Engineer: The target is a DUF4406 domain-containing protein from Porphyromonas levii: MKQRIYISGPISGIPFDEAKIRFELAELKLRTAYPNAKMVNPTKHPLPKGMRWEWYMLIDLFLLSFCTHIYQLEGWENSDGAVIEERWSQHMKIKKVLLEPEKSLEKK

The starting binder is a nanobody, numbered sequentially along its chain: EVQLVESGGGLVQTGDSLRLSCAASGSGFGTYAMAWFRQAPGKQRELVARVSPLGRLDYADFAKVRFTISRDTAKQTVYLQMSSLRPEDTAVYYCAVLMPSEDYWGQGTQVTVSS

Here is the predicted structure of the unmutated complex.
């Protein structure tokens, strides 16, 4: 079974360059932990400029709907889009991913 | 395309109040996150306050008590009311519309707070 992991977090509430960096770092960590999973990173998709925020949200929810897992960046609770994605993921029974491999490395 | 016009900056004294305004033009104004950022010389740009597409307000810690962001959707304008200004608030203040694919920035307005 192939896993598809959607990366969720603040995008439209912070500068886009900052969001891109945060999402790319998360993607790298996820690829290390789940080398066979496909990553869905919404900051990497070419989207038409000047669309209403609701259309960007609809596209993201569509992409999330085909994912098996969701990974939530720190701060997602304060992002309108990420909160909607959380509610949608619960409805669609999309599983959450937890990443804490660095804590186990500290022990040994 | 969104165009931003900022106003209200200037030179004030410690303890004064100042109101910044940012008028946005373009389609869909009420559906975008809008924010105020500031950048002091030699420092990184930092968030001051923002209003989300659905109207949620968020403030940096230094701004929570002294600053208020508000939005007038009918006028397509966002405001930053700054009270109890301090010399450390001296910076260029930028209005921004934050989009999922790119951001739009104003030219910035200088706020200088003297002792």
């Amino acid at each position: 079974m192939k896993q598809r992991i959607y990366i969720s977090g603040p995008i439209s509430g912070i500068p886009f360059d900052e969001a891109k960096i945060r999402f790319e770092l998360a993607e790298l960590k996820l690829r290390t932990a789940y080398p066979n999973a496909k990553m869905v990173n919404p900051t990497k998709h070419p989207l038409p400029k000047g669309m209403r925020w609701e259309w960007y949200m609809l596209i993201d929810l569509f992409l999330l709907s085909f994912c098996t897992h969701i990974y939530q960046l720190e701060g997602w609770e304060n992002s309108d889009g990420a909160v909607i994605e959380e509610r949608w993921s619960q409805h669609m029974k999309i599983k959450k991913v937890l990443l804490e491999p660095e804590k186990s490395l500290e022990k040994k | 395309e969104v165009q931003l016009v900022e106003s209200g900056g200037g030179l004030v004294q410690t303890g004064d109040s100042l109101r910044l305004s940012c008028a946005a033009s373009g389609s869909g104004f009420g559906t975008y996150a809008m924010a105020w950022f500031r950048q002091a010389p030699g420092k990184q740009r930092e968030l001051v306050a923002r209003v989300s597409p659905l109207g949620r307000l968020d403030y940096a810690d230094f701004a929570k008590v002294r600053f208020t962001i508000s939005r007038d959707t009918a006028k397509q304008t966002v405001y930053l009311q700054m009270s109890s200004l301090r010399p450390e608030d001296t910076a260029v203040y930028y209005c921004a519309v934050l989009m999922p694919s790119e951001d739009y920035w104003g030219q910035g307005t200088q706020v200088t707070v003297s002792s």

Where does it sit?

Analyst: Over the target loops spanning Ile11 to Pro15, Lys49 to Arg52 and Glu77 to Ser79, and helical residues including Phe16, Trp53, Tyr56 and Asp80. Nothing here is measured; all structures and effects on binding are model predictions. Each variant is compared with the best design so far, the reference.

Engineer: What do S101I and D103Y do in CDR3? Ser101 hydrogen-bonds to target Tyr56, while Asp103 lies against target Pro15 and Phe16, bonding to the latter's backbone.

Analyst: Predicted binding is reduced, with no reliable placement of the binder. Losing those polar anchors may matter, but the two effects can't be separated.

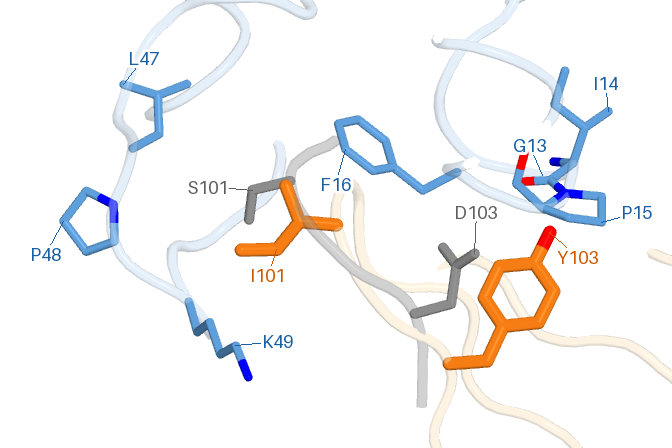
S101I and D103Y near target Pro15, Phe16 and Lys49, with old side chains gray, new ones orange and target residues blue. Throughout, dashed lines are the polar contacts of just the one model drawn; the text counts only contacts that most of the models share.

Engineer: And S52R with L54F in CDR2? Ser52 and the Leu54 backbone hydrogen-bond to target Asp80, and Leu54 rests on target Trp53.

Analyst: The pair is expected to hurt. The binder's position becomes uncertain, and either larger side chain could be responsible.

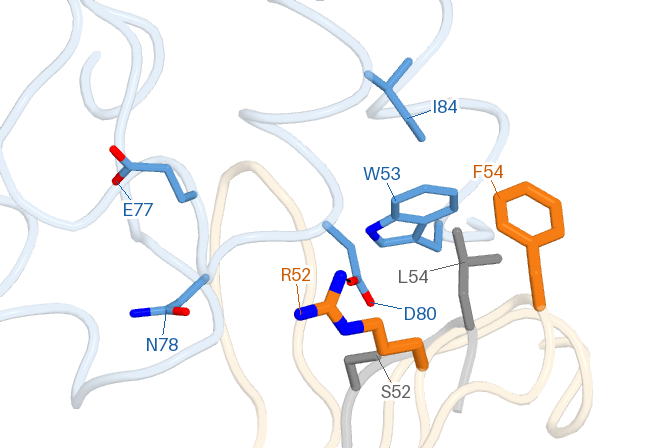
S52R and L54F beside target Trp53, Asn78 and Asp80.

Engineer: What about L98I? This CDR3 leucine lies against target Gly13 and Ile14.

Analyst: It reduces predicted binding and leaves no dependable pose. Isoleucine branches next to the backbone, which may fit poorly against this loop.

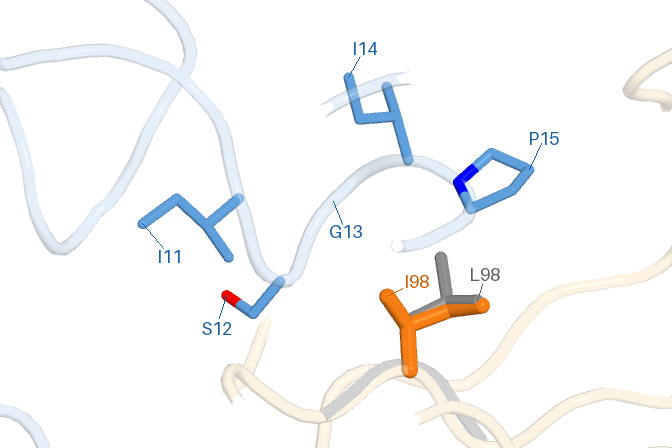
L98I by target Gly13, Ile14 and Pro15.

Engineer: Suppose that leucine changes by L98F, while S101F replaces the serine bonded to target Tyr56?

Analyst: Predicted binding is essentially unchanged. Phe98 spans target Ser12 to Pro15, and Phe101 reaches target Phe16, His45 and Leu47, among others. Binder Met99 loses target Tyr56 and Pro100 loses target Ser12, so gains and losses may cancel.

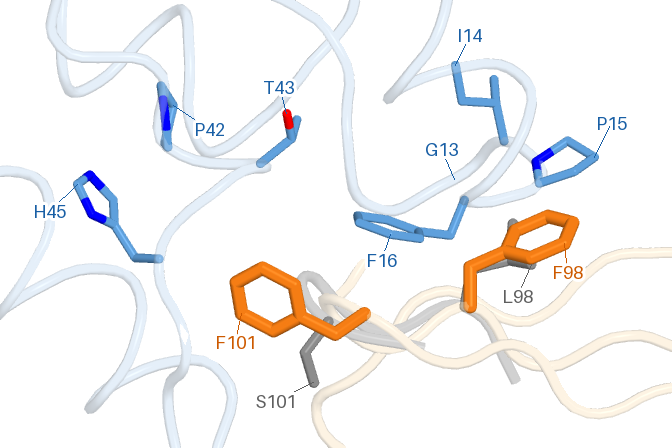
L98F and S101F near target Gly13, Phe16 and His45.

Engineer: How do M99Q and S101A fare? Both original CDR3 residues touch target Tyr56.

Analyst: Predicted binding is improved, and this becomes the reference. Gln99 only grazes the target, Ala101 nestles against target Lys49 and Tyr56, and binder Pro100 gains target Ile11. The loop may seat better, though neither substitution earns the credit alone.

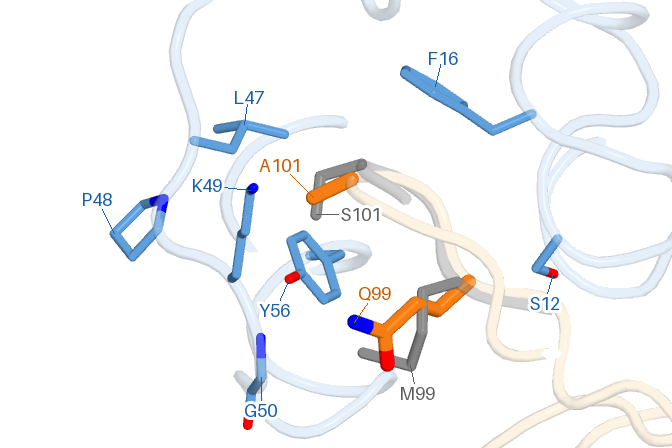
M99Q and S101A among target Phe16, Lys49 and Tyr56.

Engineer: What about R50Q with D103L? Arg50 in CDR2 hydrogen-bonds to the backbone of target Gly13, and Asp103 to that of target Phe16.

Analyst: They are expected to hurt badly, and no trustworthy pose emerges. Leucine's side chain cannot hydrogen-bond and glutamine is shorter than arginine, so both holds on this stretch may go.

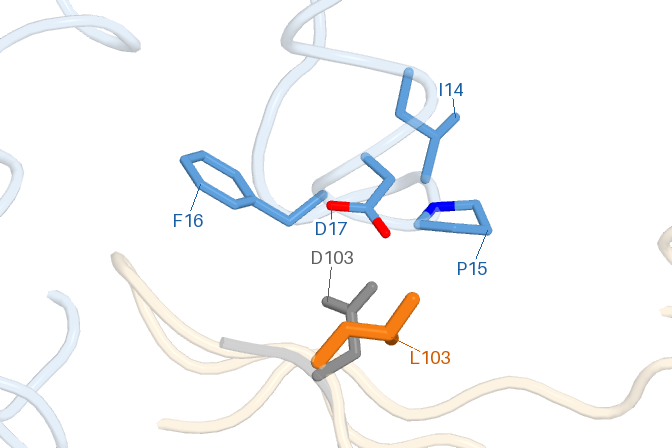
D103L, overlaid on the reference pose, near target Pro15 and Phe16.

Engineer: And L54T, at the leucine resting on target Trp53 and Asp80?

Analyst: Predicted binding is reduced, without a settled placement. Threonine probably covers the tryptophan less well than leucine does.

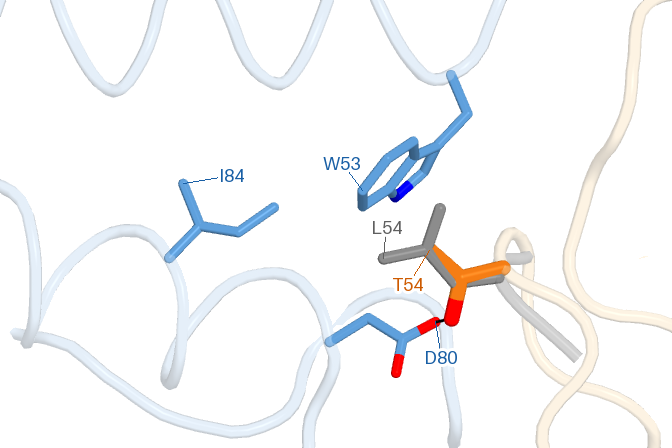
L54T next to target Trp53, Asp80 and Ile84.

Engineer: What do R56K and A101V bring? Arg56 in CDR2 forms a salt bridge with target Asp80, and Ala101 touches target Lys49 and Tyr56.

Analyst: Predicted binding stays about level. Lys56 hydrogen-bonds to target Asn78 instead, Val101 keeps alanine's partners, and binder Pro100 loses target Ile11. That salt bridge seems replaceable.

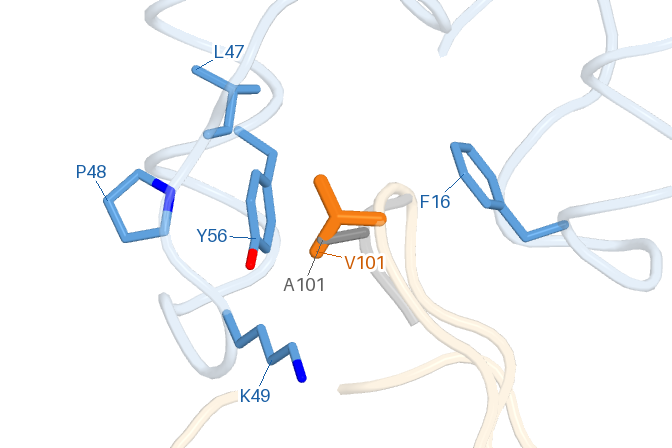
A101V near target Phe16, Lys49 and Tyr56.

Engineer: How about T31D and P100Q? Thr31 in CDR1 skims target Trp53 and Glu54, while Pro100 meets target Ile11, Ser12 and Tyr56.

Analyst: No real change is predicted. Asp31 has no lasting contact, and Gln100 trades target Ser12 for Leu47. Binder Leu98 and Arg56 gain hydrogen bonds to target backbone, without net benefit. Proline appears dispensable here.

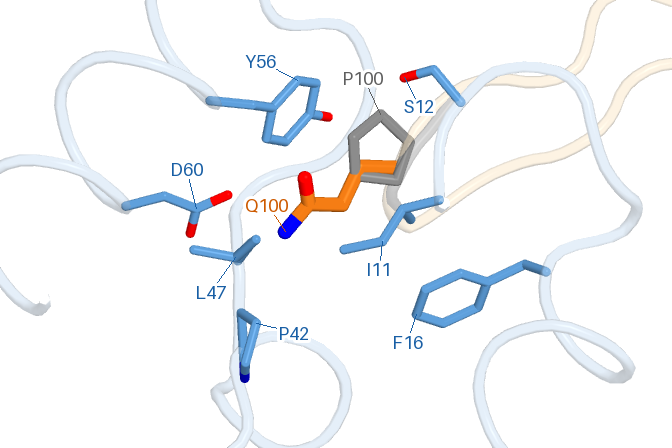
P100Q among target Ile11, Leu47 and Tyr56.

Engineer: And L98G, where leucine covers target Gly13 and Ile14?

Analyst: Predicted binding is sharply reduced, with no credible pose. Glycine removes the nonpolar surface and probably loosens CDR3.

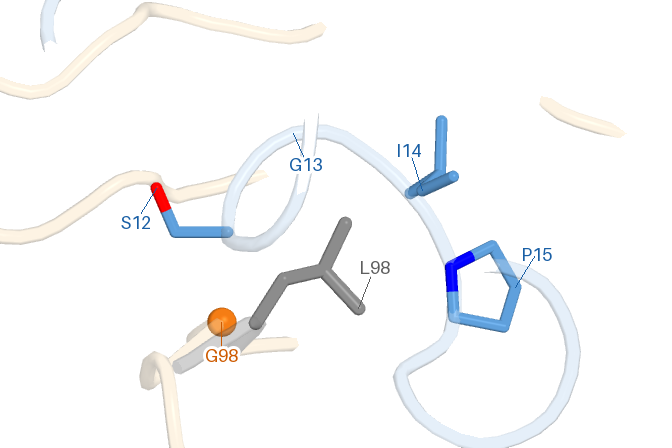
L98G beside target Gly13, Ile14 and Pro15.

Engineer: What happens with Y32R and P100A? Tyr32 in CDR1 bonds to the backbone of target Gly50 and Met51, and Pro100 touches target Ile11, Ser12 and Tyr56.

Analyst: Together they are expected to help, and the reference takes both. The new residues touch only lightly, and binder Glu102 loses its salt bridge to target Lys49. However, Leu98 gains target Pro15 and a backbone-to-backbone bond with target Gly13, while Gln99 reaches target Trp53. CDR3 may be settling more favorably.

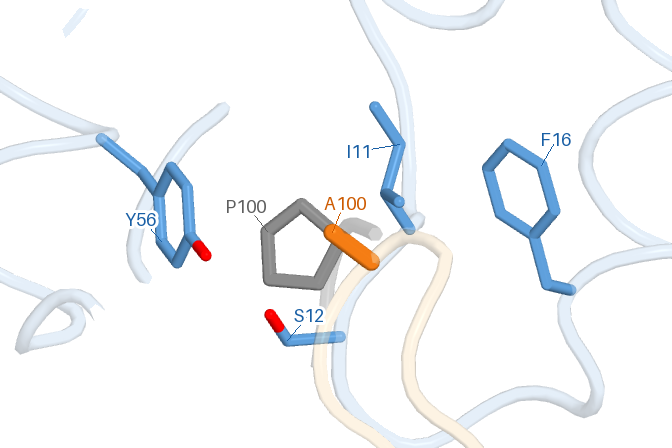
P100A near target Ile11, Ser12 and Phe16.

Engineer: And A33P with R50H? Ala33 in CDR1 touches target Ser12, and Arg50 bonds to the target Gly13 backbone.

Analyst: A large reduction in binding is predicted. Pro33 makes no stable contact, and His50 touches Gly13 without the hydrogen bond. Those losses apparently outweigh new CDR3 contacts with target Met51 and Tyr56.

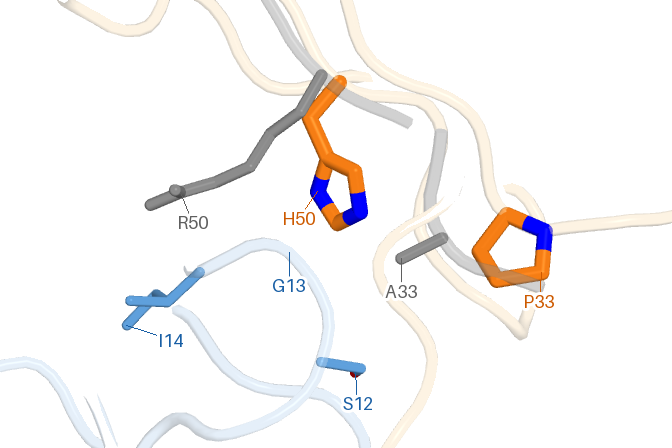
A33P and R50H by target Ser12 and Gly13.

Engineer: What about P53Q with L98I? Pro53 in CDR2 touches target Ser12 and Trp53, and Leu98 now follows target Gly13 to Pro15.

Analyst: This is expected to hurt greatly, and the placement is unreliable. L98I was already unfavorable alone, so the share owed to P53Q is unclear.

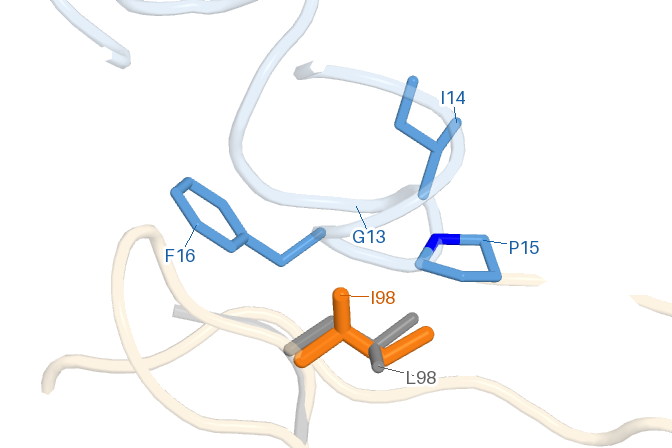
L98I alongside target Gly13, Ile14 and Pro15.

Engineer: How does S52K do, replacing the serine bonded to target Asp80?

Analyst: It improves predicted binding and joins the reference. Lys52 hydrogen-bonds to both the side chain and backbone of target Asn78. Binder Thr31, Pro53 and Arg56 gain contacts with target Glu54, Asp80 and Glu77, respectively. Lysine's reach and charge probably suit this acidic patch, although arginine did not help when paired with L54F.

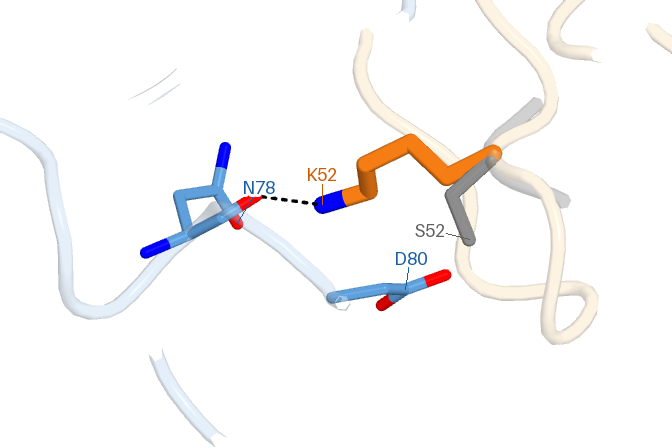
S52K near target Asn78 and Asp80.

Engineer: And T31S? Thr31 now touches target Glu54 and hydrogen-bonds to it.

Analyst: Predicted binding is about the same. Ser31 keeps the bond, suggesting threonine's methyl adds little, though binder Arg32 loses a bond to the target Met51 backbone.

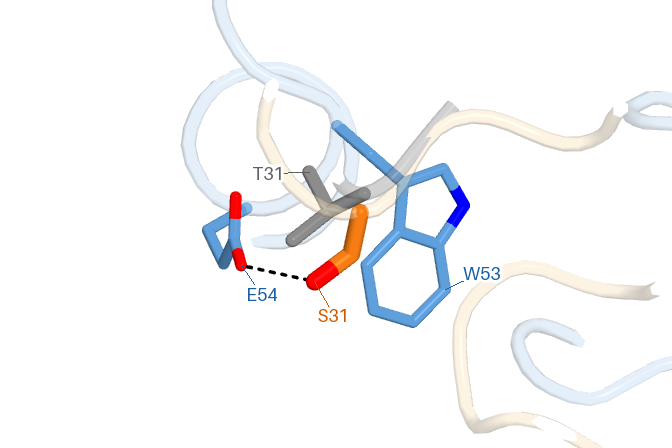
T31S beside target Trp53 and Glu54.

Engineer: What does L54R do at the leucine against target Trp53 and Asp80?

Analyst: It is expected to hurt. Arg54 keeps leucine's contacts and binder Ala100 gains a bond to target Ser12, but Arg32 and Arg56 lose bonds to the backbone of target Met51 and Glu77. Leucine's shape may position its neighbors better.

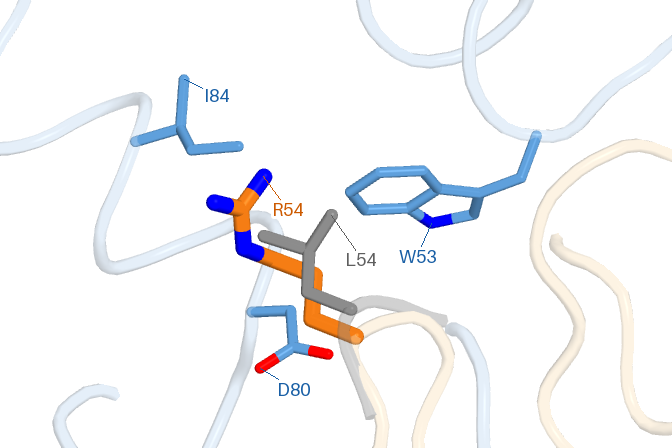
L54R near target Trp53, Asp80 and Ile84.

Engineer: What about R50G and D58Y in CDR2? Arg50 bonds to target Gly13, and Asp58 to target Asn78.

Analyst: Predicted binding is heavily reduced, and no firm pose remains. Both bonds are at risk, and the result fits the other variants lacking Arg50.

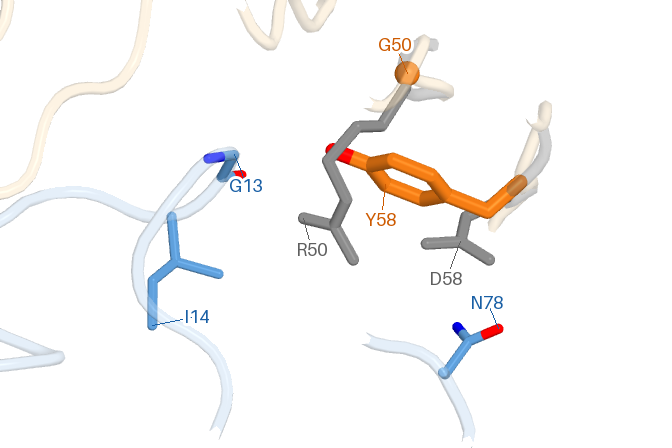
R50G and D58Y, overlaid on the reference pose, near target Gly13 and Asn78.

Engineer: And L98F with A100P? Leu98 lines target Gly13 to Pro15, with a backbone bond to Gly13, and Ala100 touches target Tyr56.

Analyst: Binding is predicted to be reduced. Both positions keep their packing, but that bond disappears, and binder Ala33, Phe37 and Gln99 lose target Ser12, Pro15 and Trp53, respectively. A bulkier, stiffer CDR3 may sit less closely.

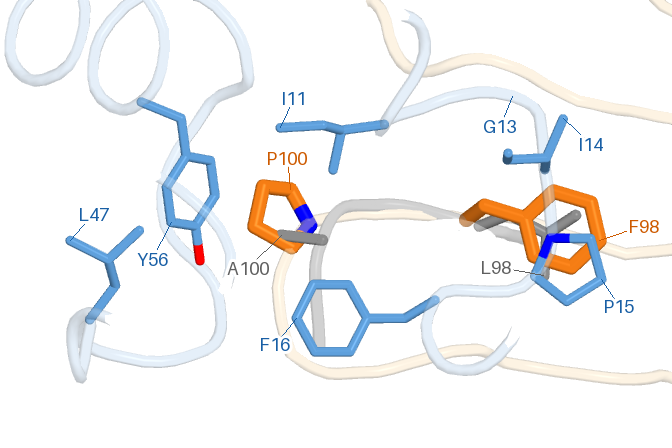
L98F and A100P near target Gly13, Pro15 and Tyr56.

Engineer: Which design comes out best?

Analyst: The one carrying Y32R, S52K, M99Q, P100A and S101A. Its predicted binding is greatly improved over the start, with moderate confidence in the interface: EVQLVESGGGLVQTGDSLRLSCAASGSGFGTRAMAWFRQAPGKQRELVARVKPLGRLDYADFAKVRFTISRDTAKQTVYLQMSSLRPEDTAVYYCAVLQAAEDYWGQGTQVTVSS

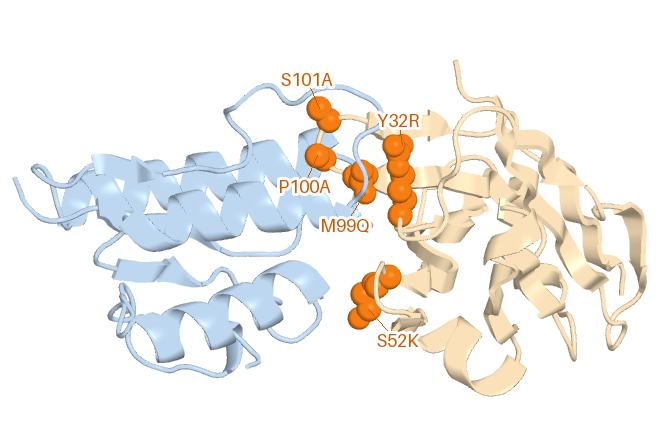
The final complex, with the target pale blue, the binder pale orange and substituted side chains as orange spheres.

Engineer: So what does this target want from a binder?

Analyst: The predictions favor a close fit along target Gly13 to Phe16: leucine at binder position 98, framework Phe37 and Trp105 against target Pro15, and Arg50 and Asp103 bonding to exposed backbone. Every variant replacing either of those last two fares worse, though always with a second substitution.

Around target Asn78 and Asp80, they favor Lys52 alongside the polar Arg56 and Asp58, with Pro53 and Leu54 covering target Trp53. Near target Met51 and Tyr56, the preferred combination is Arg32 and Gln99 bonding to backbone, with alanines at 100 and 101. Positions 31, 56 and 101 show some tolerance. They argue against isoleucine or glycine at 98, threonine or arginine at 54, and bulk added merely to gain contacts.